A phenylalanine on one of the target's helices sits amid the site considered here, forming a nonpolar patch with a leucine and a second, loop-borne phenylalanine. The target is a DUF4258 domain-containing protein, and the binder is a nanobody. All structures and binding effects described come from computation, not experiment.

Target sequence: MIEQLAEKMIRKKINEGDFDVTEHAMARMTERKIDFNKVLDCIIKGKTVEFQTDRRINDIKVLFQEATDKKPEIYTVVAALDTPLIITVCRTKEEVWECIDNVLQRRERYKR

Starting nanobody: QWQLVESGGGLVQAGGSLRLSCTASGFIIGLVVAGWYRQTAGNEREWVAFIIPGGRTFYADSVKGRFTISRDNAKNTVYLQMNSLKPEDTAVYYCATYNGLEGGITSWGQGTPVTVSS

Modelled complex:
Amino acid sequence: MIEQLAEKMIRKKINEGDFDVTEHAMARMTERKIDFNKVLDCIIKGKTVEFQTDRRINDIKVLFQEATDKKPEIYTVVAALDTPLIITVCRTKEEVWECIDNVLQRRERYKR
Amino acid sequence: QWQLVESGGGLVQAGGSLRLSCTASGFIIGLVVAGWYRQTAGNEREWVAFIIPGGRTFYADSVKGRFTISRDNAKNTVYLQMNSLKPEDTAVYYCATYNGLEGGITSWGQGTPVTVSS
Repeated sequence: MIEQLAEKMIRKKINEGDFDVTEHAMARMTERKIDFNKVLDCIIKGKTVEFQTDRRINDIKVLFQEATDKKPEIYTVVAALDTPLIITVCRTKEEVWECIDNVLQRRERYKR
Repeated sequence: QWQLVESGGGLVQAGGSLRLSCTASGFIIGLVVAGWYRQTAGNEREWVAFIIPGGRTFYADSVKGRFTISRDNAKNTVYLQMNSLKPEDTAVYYCATYNGLEGGITSWGQGTPVTVSS
């Protein structure tokens, strides 16, 4: 429930252009040659594949996979702050992620 | 019909300045994410700077302190002020926008070439 509210808030704020980006995420976009527009598409049009929640400190991060009819190759991590914060952009690794019905799932040995 | 028209490119000596402009028609530039990309021959496009509707700006490390992105909503125009230009800034510069409110529509300009001679 709280994770679903965070997801909706992030997408609403990203649609409105009300967000921030870490220096780390900007470096990843440059290094991996991922267009800024593709990062936004990933959040707006992509699927939520994971929540990383620490309720002790009200820390909720949402992982969005890219929108595609093929195997997803990138995902974006966004912190659910009052101004949502794009934390990083990652390319998927098959050793960490498997794809079932076009949705990334973290392999058992890498689950938190 | 939605269009972006860039201008301001050209030939300039190292240490010089140029101001690129990108004027939108068919949509309001202040309601979208707008930015500049550049591409050198034989390489992929790389992002340079972008500005979000709330006015916050972001810069690639290679241009921080030398380039400034800005927006004039009355003219429906985004600018890139390029100072202290170096030969490695030579590229075709593209304006691009992303409109999340329209379901994620991206618009690109035709590009404006910038050449920085030593």

Numbering is sequential along each chain, with no antibody scheme. The patch consists of target F36, L40 and F19. At the start, binder V33 in CDR1 touches all three, while F50 and I52 in CDR2 meet F36 and F19 respectively. In CDR3, Y98 lies against target N37, L40 and D41. Each new design mutates the working design, meaning the best nanobody so far.

The first design carries L101A and T106E, and its predicted affinity goes up. In CDR3, the leucine that rested on target N15 gives way to an alanine whose backbone hydrogen-bonds to it. Binder position 106 makes the opposite trade, from a hydrogen bond with target N37 to packing against it. Neither mutation can be credited alone, and both enter the working design.

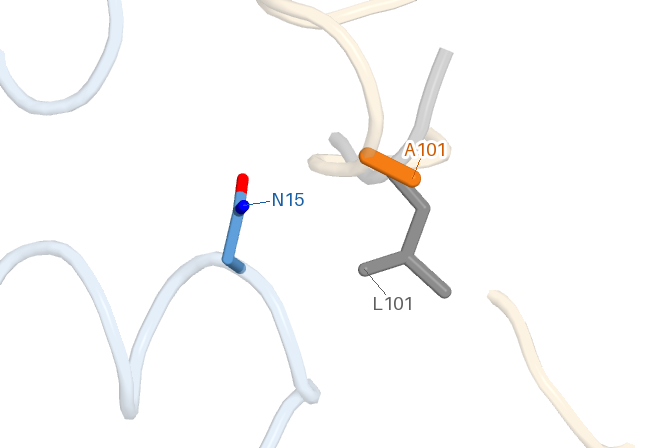
L101A beside target N15, with the old side chain gray, the new one orange and the target blue. These views use one predicted model apiece and draw its polar contacts as dashes; the text counts only contacts that most of the models share.

In the V33F, G100K and G103D variant, the modelled interaction is greatly weakened. No reliable pose emerges, so only the old contacts offer clues. Binder V33 fits against the nonpolar patch, G100 grazes target N15 and I44, and the G103 backbone bonds to target K45. All three replacements add bulk, possibly where there is little room.

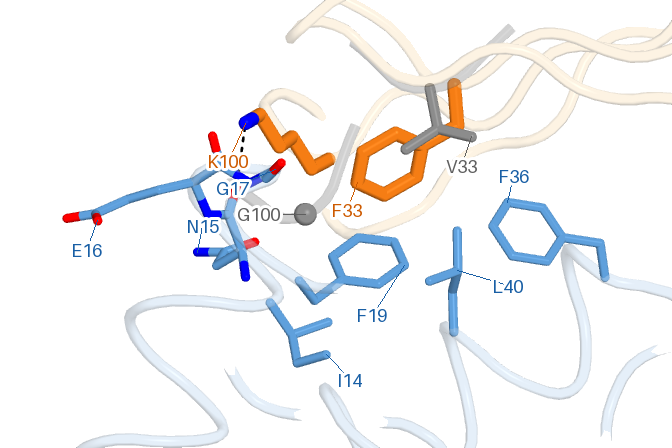
V33F and G100K, with target residues including N15, F19, F36 and L40.

G104E leaves the predicted hold on the target far looser than the working design's. The glycine's backbone hydrogen-bonds to target K45, whereas the variant cannot be placed with confidence. A glutamate might seem a natural partner for that lysine, but target D41 is also near, and the loop may need glycine's small size or conformational freedom.

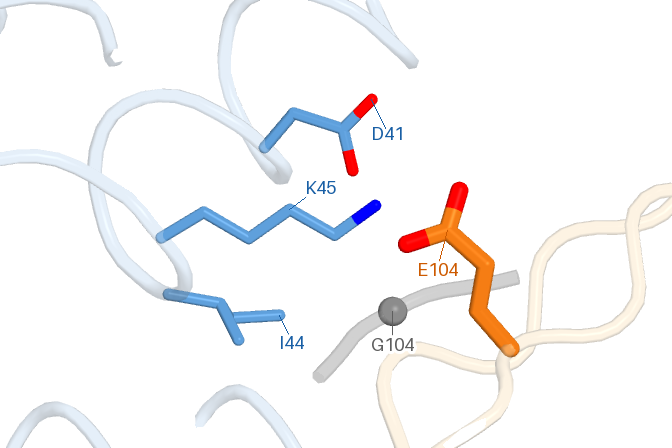
G104E near target D41, I44 and K45.

Set V32F, V33I and A101L against the working design, and computed binding strongly favors the working design. Binder V32 has no lasting target contact, V33 sits on the patch, and A101 bonds through its backbone to target N15. Crowding is plausible with three larger side chains, but the variant has no dependable pose in which to locate it.

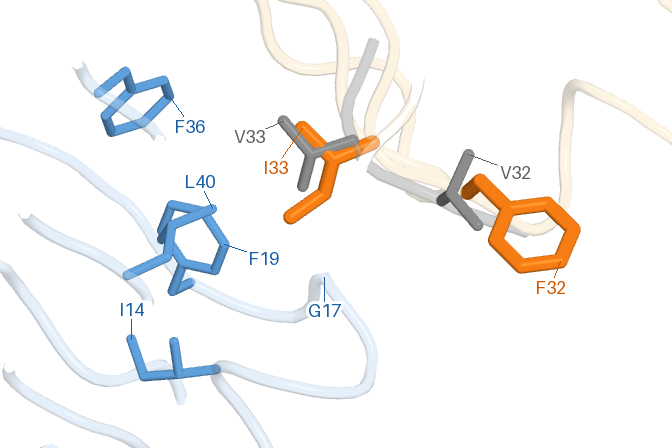
V33I and V32F, with target I14, G17, F19, F36 and L40.

For V32F with I52K, the predicted binding verdict is much worse. Binder I52 had rested on target F19, and the bound arrangement is now uncertain. Burying a lysine's charge there could be costly, although V32F may share the responsibility.

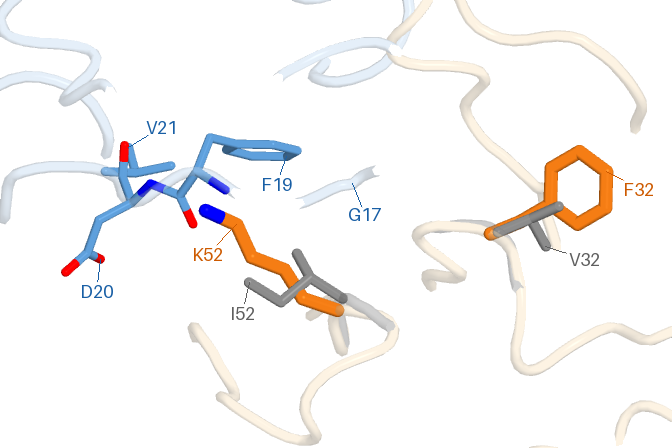
I52K and V32F laid onto the earlier design's pose, with target G17, F19, D20 and V21.

With I52M alone, predicted affinity drops sharply. The isoleucine's contact with target F19 gives way to no well-defined complex. Methionine is also nonpolar, so hydrophobicity seems insufficient here, and its longer, more flexible chain may fit the space poorly.

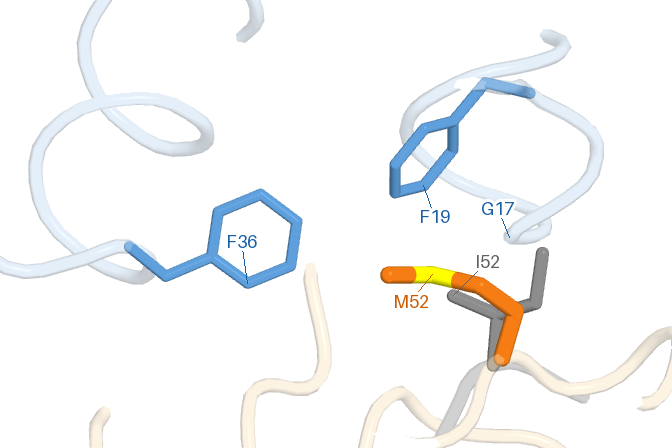
I52M among target G17, F19 and F36.

In the design combining F50M, Y98N and A101N, the computed interaction is much weaker. Two binder rings disappear: F50 from target F36, and Y98 from target N37, L40 and D41, along with its hydrogen bonding to D41. The alanine bonded to target N15 changes too. Lost aromatic surface is a reasonable suspect, but there is no trustworthy pose to confirm it.

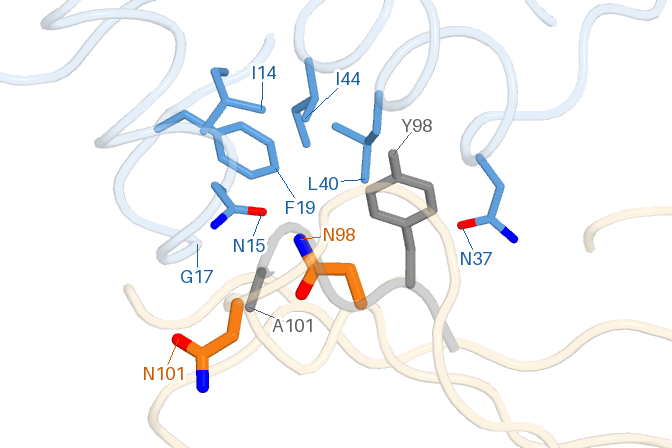
Y98N and A101N, with target residues including N15, N37, L40 and I44.

V33T and A101L leave the modelled grip far looser, with no settled binding mode. Threonine has nearly valine's shape but would bring a hydroxyl against target F19, F36 and L40, whose side chains offer it no good partner. The leucine also removes the alanine whose backbone bonds to target N15, so the two effects cannot be separated.

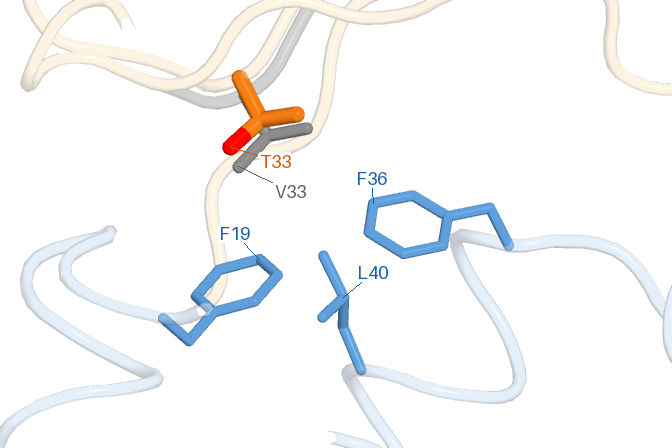
V33T facing target F19, F36 and L40.

Between I105K and the working design, the predicted advantage goes to the variant by a wide margin. Neither residue at this CDR3 position keeps a contact with the target. Elsewhere, binder Y37 gains a hydrogen bond to the backbone of target F36, binder W47 reaches F36, and binder F58 reaches target F19, while binder V33 loses touch with F36. Lysine may alter how CDR3 sits and let the framework approach, though its own contacts do not explain the gain. I105K joins the working design.

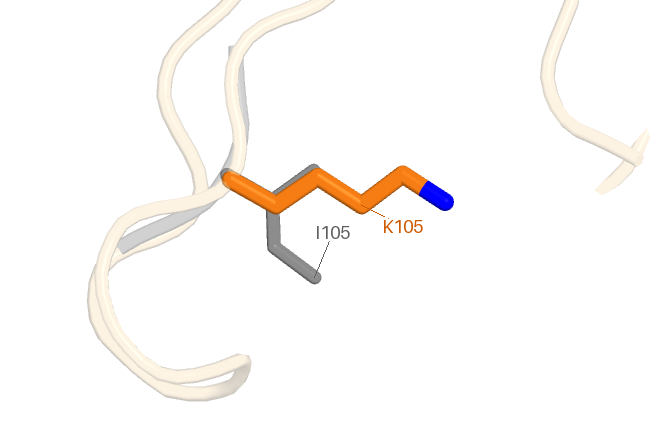
I105K, with no target residue close enough to be drawn.

The verdict on I52N is that predicted binding worsens. Isoleucine now packs against target G17 and F19, and asparagine instead hydrogen-bonds to their backbone. The salt bridge from binder R45 to target D35 is lost, as is the bond from binder G104 to target K45. The new polar contacts apparently fail to repay these losses.

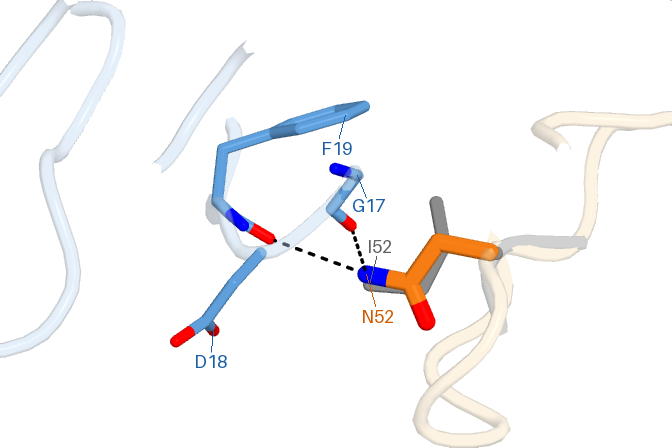
I52N beside target G17, D18 and F19.

Mutations F50L and I52T bring predicted affinity down. Leucine still meets target F36, and threonine keeps target F19 but not G17. Binder Y37 loses its bond to the F36 backbone. The smaller side chains probably fill the interface less well, and easing the like-charge approach of binder D61 to target E23 does not make up the difference.

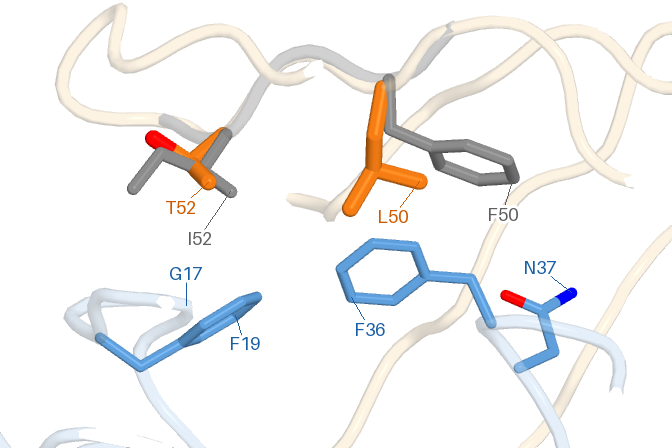
I52T and F50L, with target G17, F19, F36 and N37.

In the T97S and G100E variant, the modelled interaction is severely weakened, and no convincing pose remains. Binder T97 uses its backbone to bond to target N37, which serine could in principle preserve. G100 only brushes target N15 and I44, and glutamate would add bulk and negative charge near target D41. That makes G100E the likelier cause, though an unproven one.

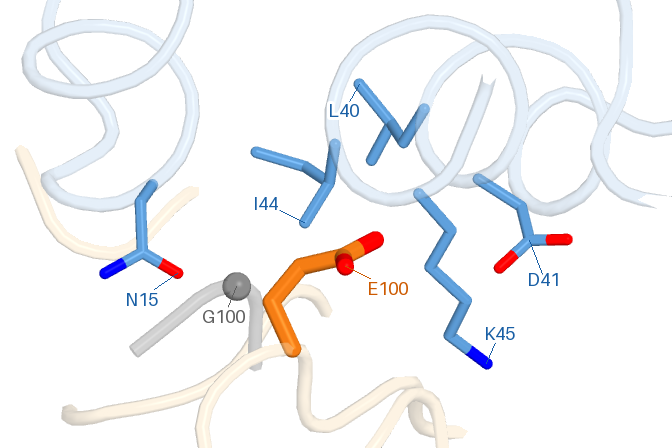
G100E with target N15, L40, D41, I44 and K45.

I52F makes the expected hold much looser. Where isoleucine lay against target G17 and F19, the phenylalanine variant finds no reliable placement. Together with the methionine and lysine results, this suggests limited room at binder position 52.

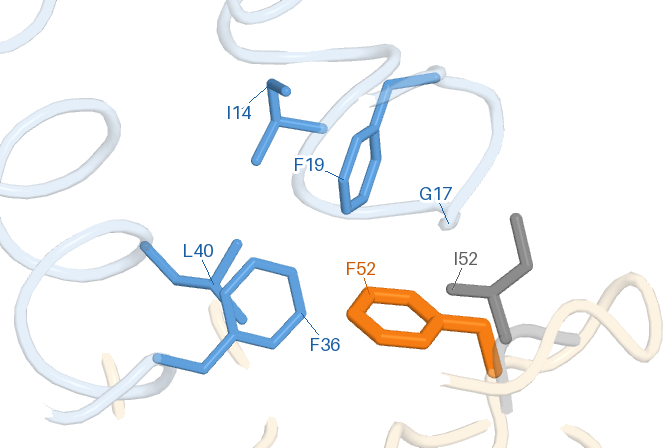
I52F among target residues including G17, F19 and F36.

Weighed against the working design, V32A, I52N and G54K together have the advantage in predicted binding. Binder N52 both hydrogen-bonds to the backbone of target G17 and F19 and packs against them. K54 reaches target D18, where glycine made no steady contact, and position 32 stays off the interface. Binder R56 moves its salt bridge from target D20 to D18 and loses a bond to the F19 backbone, while binder V33 regains target F36. Since I52N alone was unfavorable, its companions appear to accommodate or outweigh it. All three are carried forward.

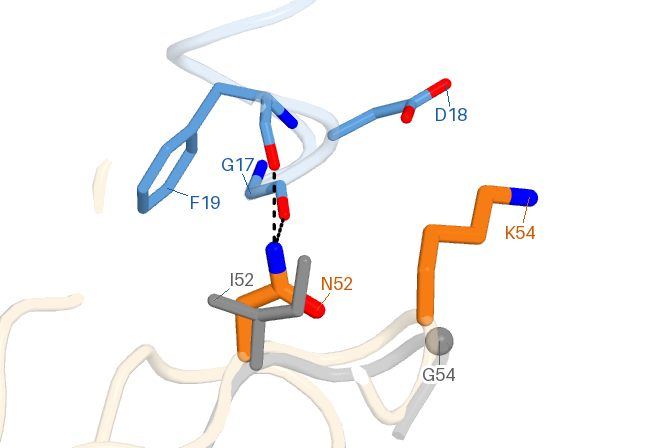
I52N and G54K along target G17, D18 and F19.

For N52S with G104A, the computed verdict is far worse binding. Serine bonds to target D20 in place of the G17 and F19 backbone. Alanine presses on target L40 and D41, where glycine had bonded to K45. The nanobody shifts, gaining a salt bridge from its E44 to target K33 but losing contacts of its V33 with target L40 and its Y37 with target D35 and F36. Either mutation could drive the movement.

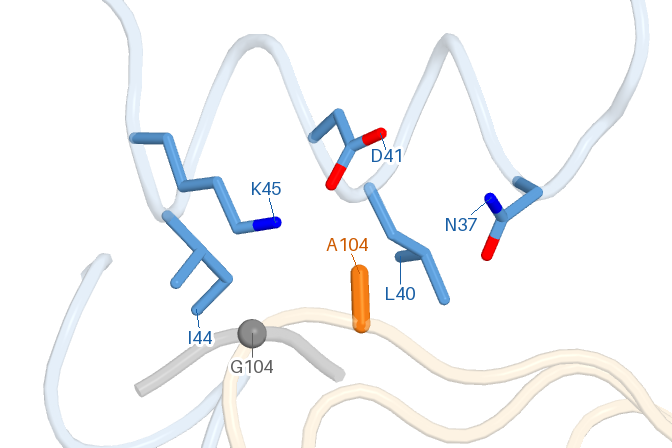
G104A with target N37, L40, D41, I44 and K45.

With N52I, K105L and E106T, predicted affinity falls steeply. Isoleucine touches target F19 but cannot make asparagine's side-chain hydrogen bonds, and threonine merely rests on target N37, to which the working design's E106 now bonds. Binder L105 stays clear of the target, yet binder W47 loses target M29 and F36. The latter contact arrived with K105, which hints again at an indirect role for the lysine.

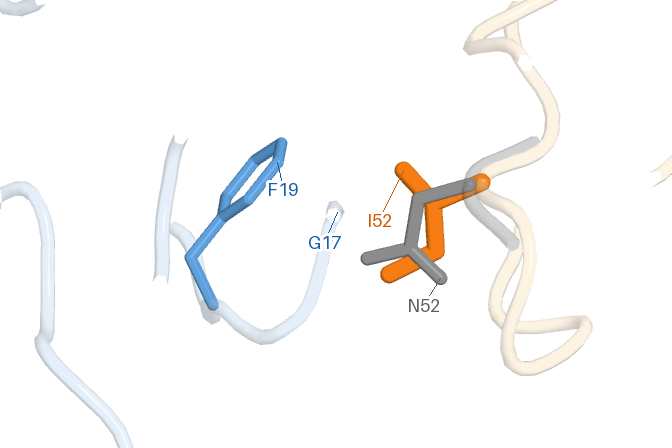
N52I beside target G17 and F19.

In the Y98I variant, the predicted interaction is greatly weakened. Isoleucine retains target N37 and L40 but gives up both packing and hydrogen bonding with D41. The pose moves, and binder V33 parts from target F36 and L40. Tyrosine's reach and hydroxyl seem to help hold the nanobody in register on this helix.

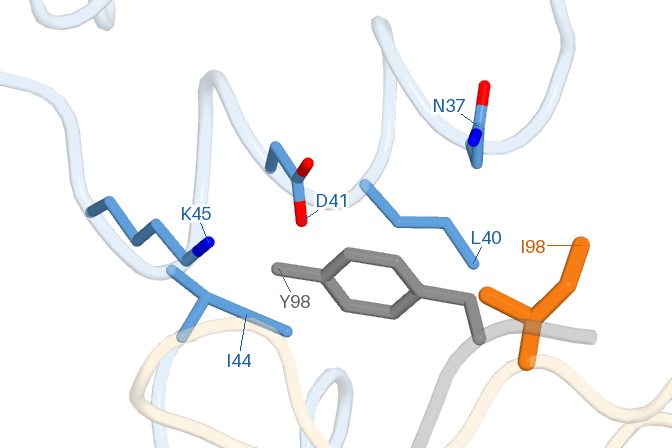
Y98I against target residues including N37, L40 and D41.

R56H leaves the modelled hold looser. Arginine pairs with target D18 and lies against D20, whereas histidine bonds to the backbone of target F19. Binder K54 takes up a salt bridge with D18, but binder N52 loses its packing on target G17. A long, positively charged side chain probably suits this acidic loop better than a shorter, mostly neutral one.

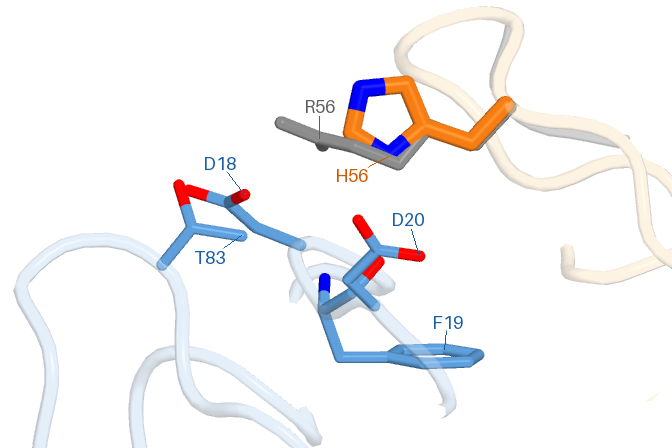
R56H with target D18, F19, D20 and T83.

When V33L and Y98F are compared with the working design, predicted binding heavily favors the working design. Phenylalanine covers target N37, L40, D41 and also I44, but has no hydroxyl to offer D41. Leucine keeps target F19 and F36 while losing L40, and binder F50 comes away from F36. The missing hydrogen bond and an altered fit on the patch may both contribute.

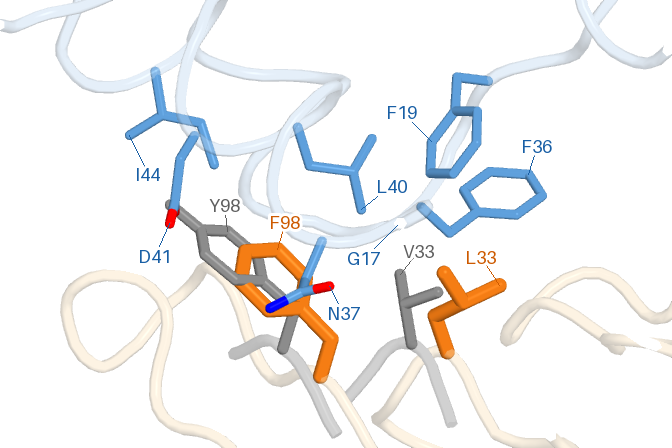
Y98F and V33L, with target residues including F19, F36, L40 and D41.

The best design overall carries V32A, I52N, G54K, L101A, I105K and T106E. It is predicted to bind far better than the starting nanobody, and its interface is modelled with confidence.

Final nanobody: QWQLVESGGGLVQAGGSLRLSCTASGFIIGLAVAGWYRQTAGNEREWVAFINPKGRTFYADSVKGRFTISRDNAKNTVYLQMNSLKPEDTAVYYCATYNGAEGGKESWGQGTPVTVSS

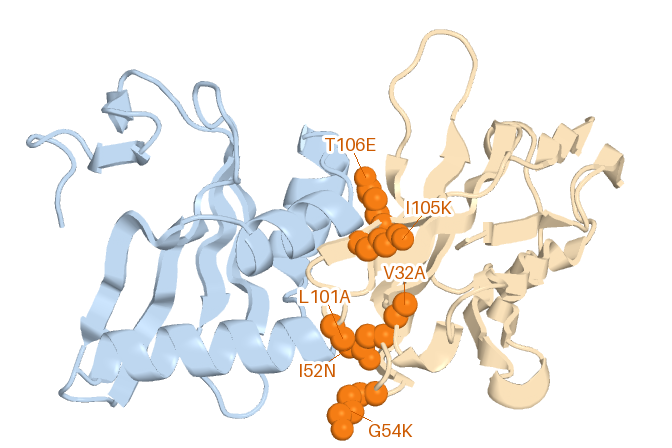
The whole final complex, with the target pale blue, the binder pale orange and side chains that differ from the start as orange spheres.

The predictions favor a binder that covers target F19, F36 and L40 with a compact valine at 33, supported by aromatic W47, F50 and F58 around F36. Along the target helix they favor tyrosine at binder 98, which both packs and bonds to D41, and framework Y37, which bonds to the backbone of F36 and N37. In CDR3 they favor alanine at 101 together with glutamate at 106, and lysine at 105 despite its lack of direct contact.

The target loop from G17 to D20 offers backbone groups and negative charge. Its best modelled partner combines binder N52, K54 and R56, with A32 away from the interface, and the asparagine is favored only in that company. The predictions argue against long or bulky residues at binder 52, histidine at 56, and replacing Y98 or G104. Less certainly, because these mutations appear only in combinations, they also discourage replacing binder V33 or F50, or adding bulk at 32, 100 or 103.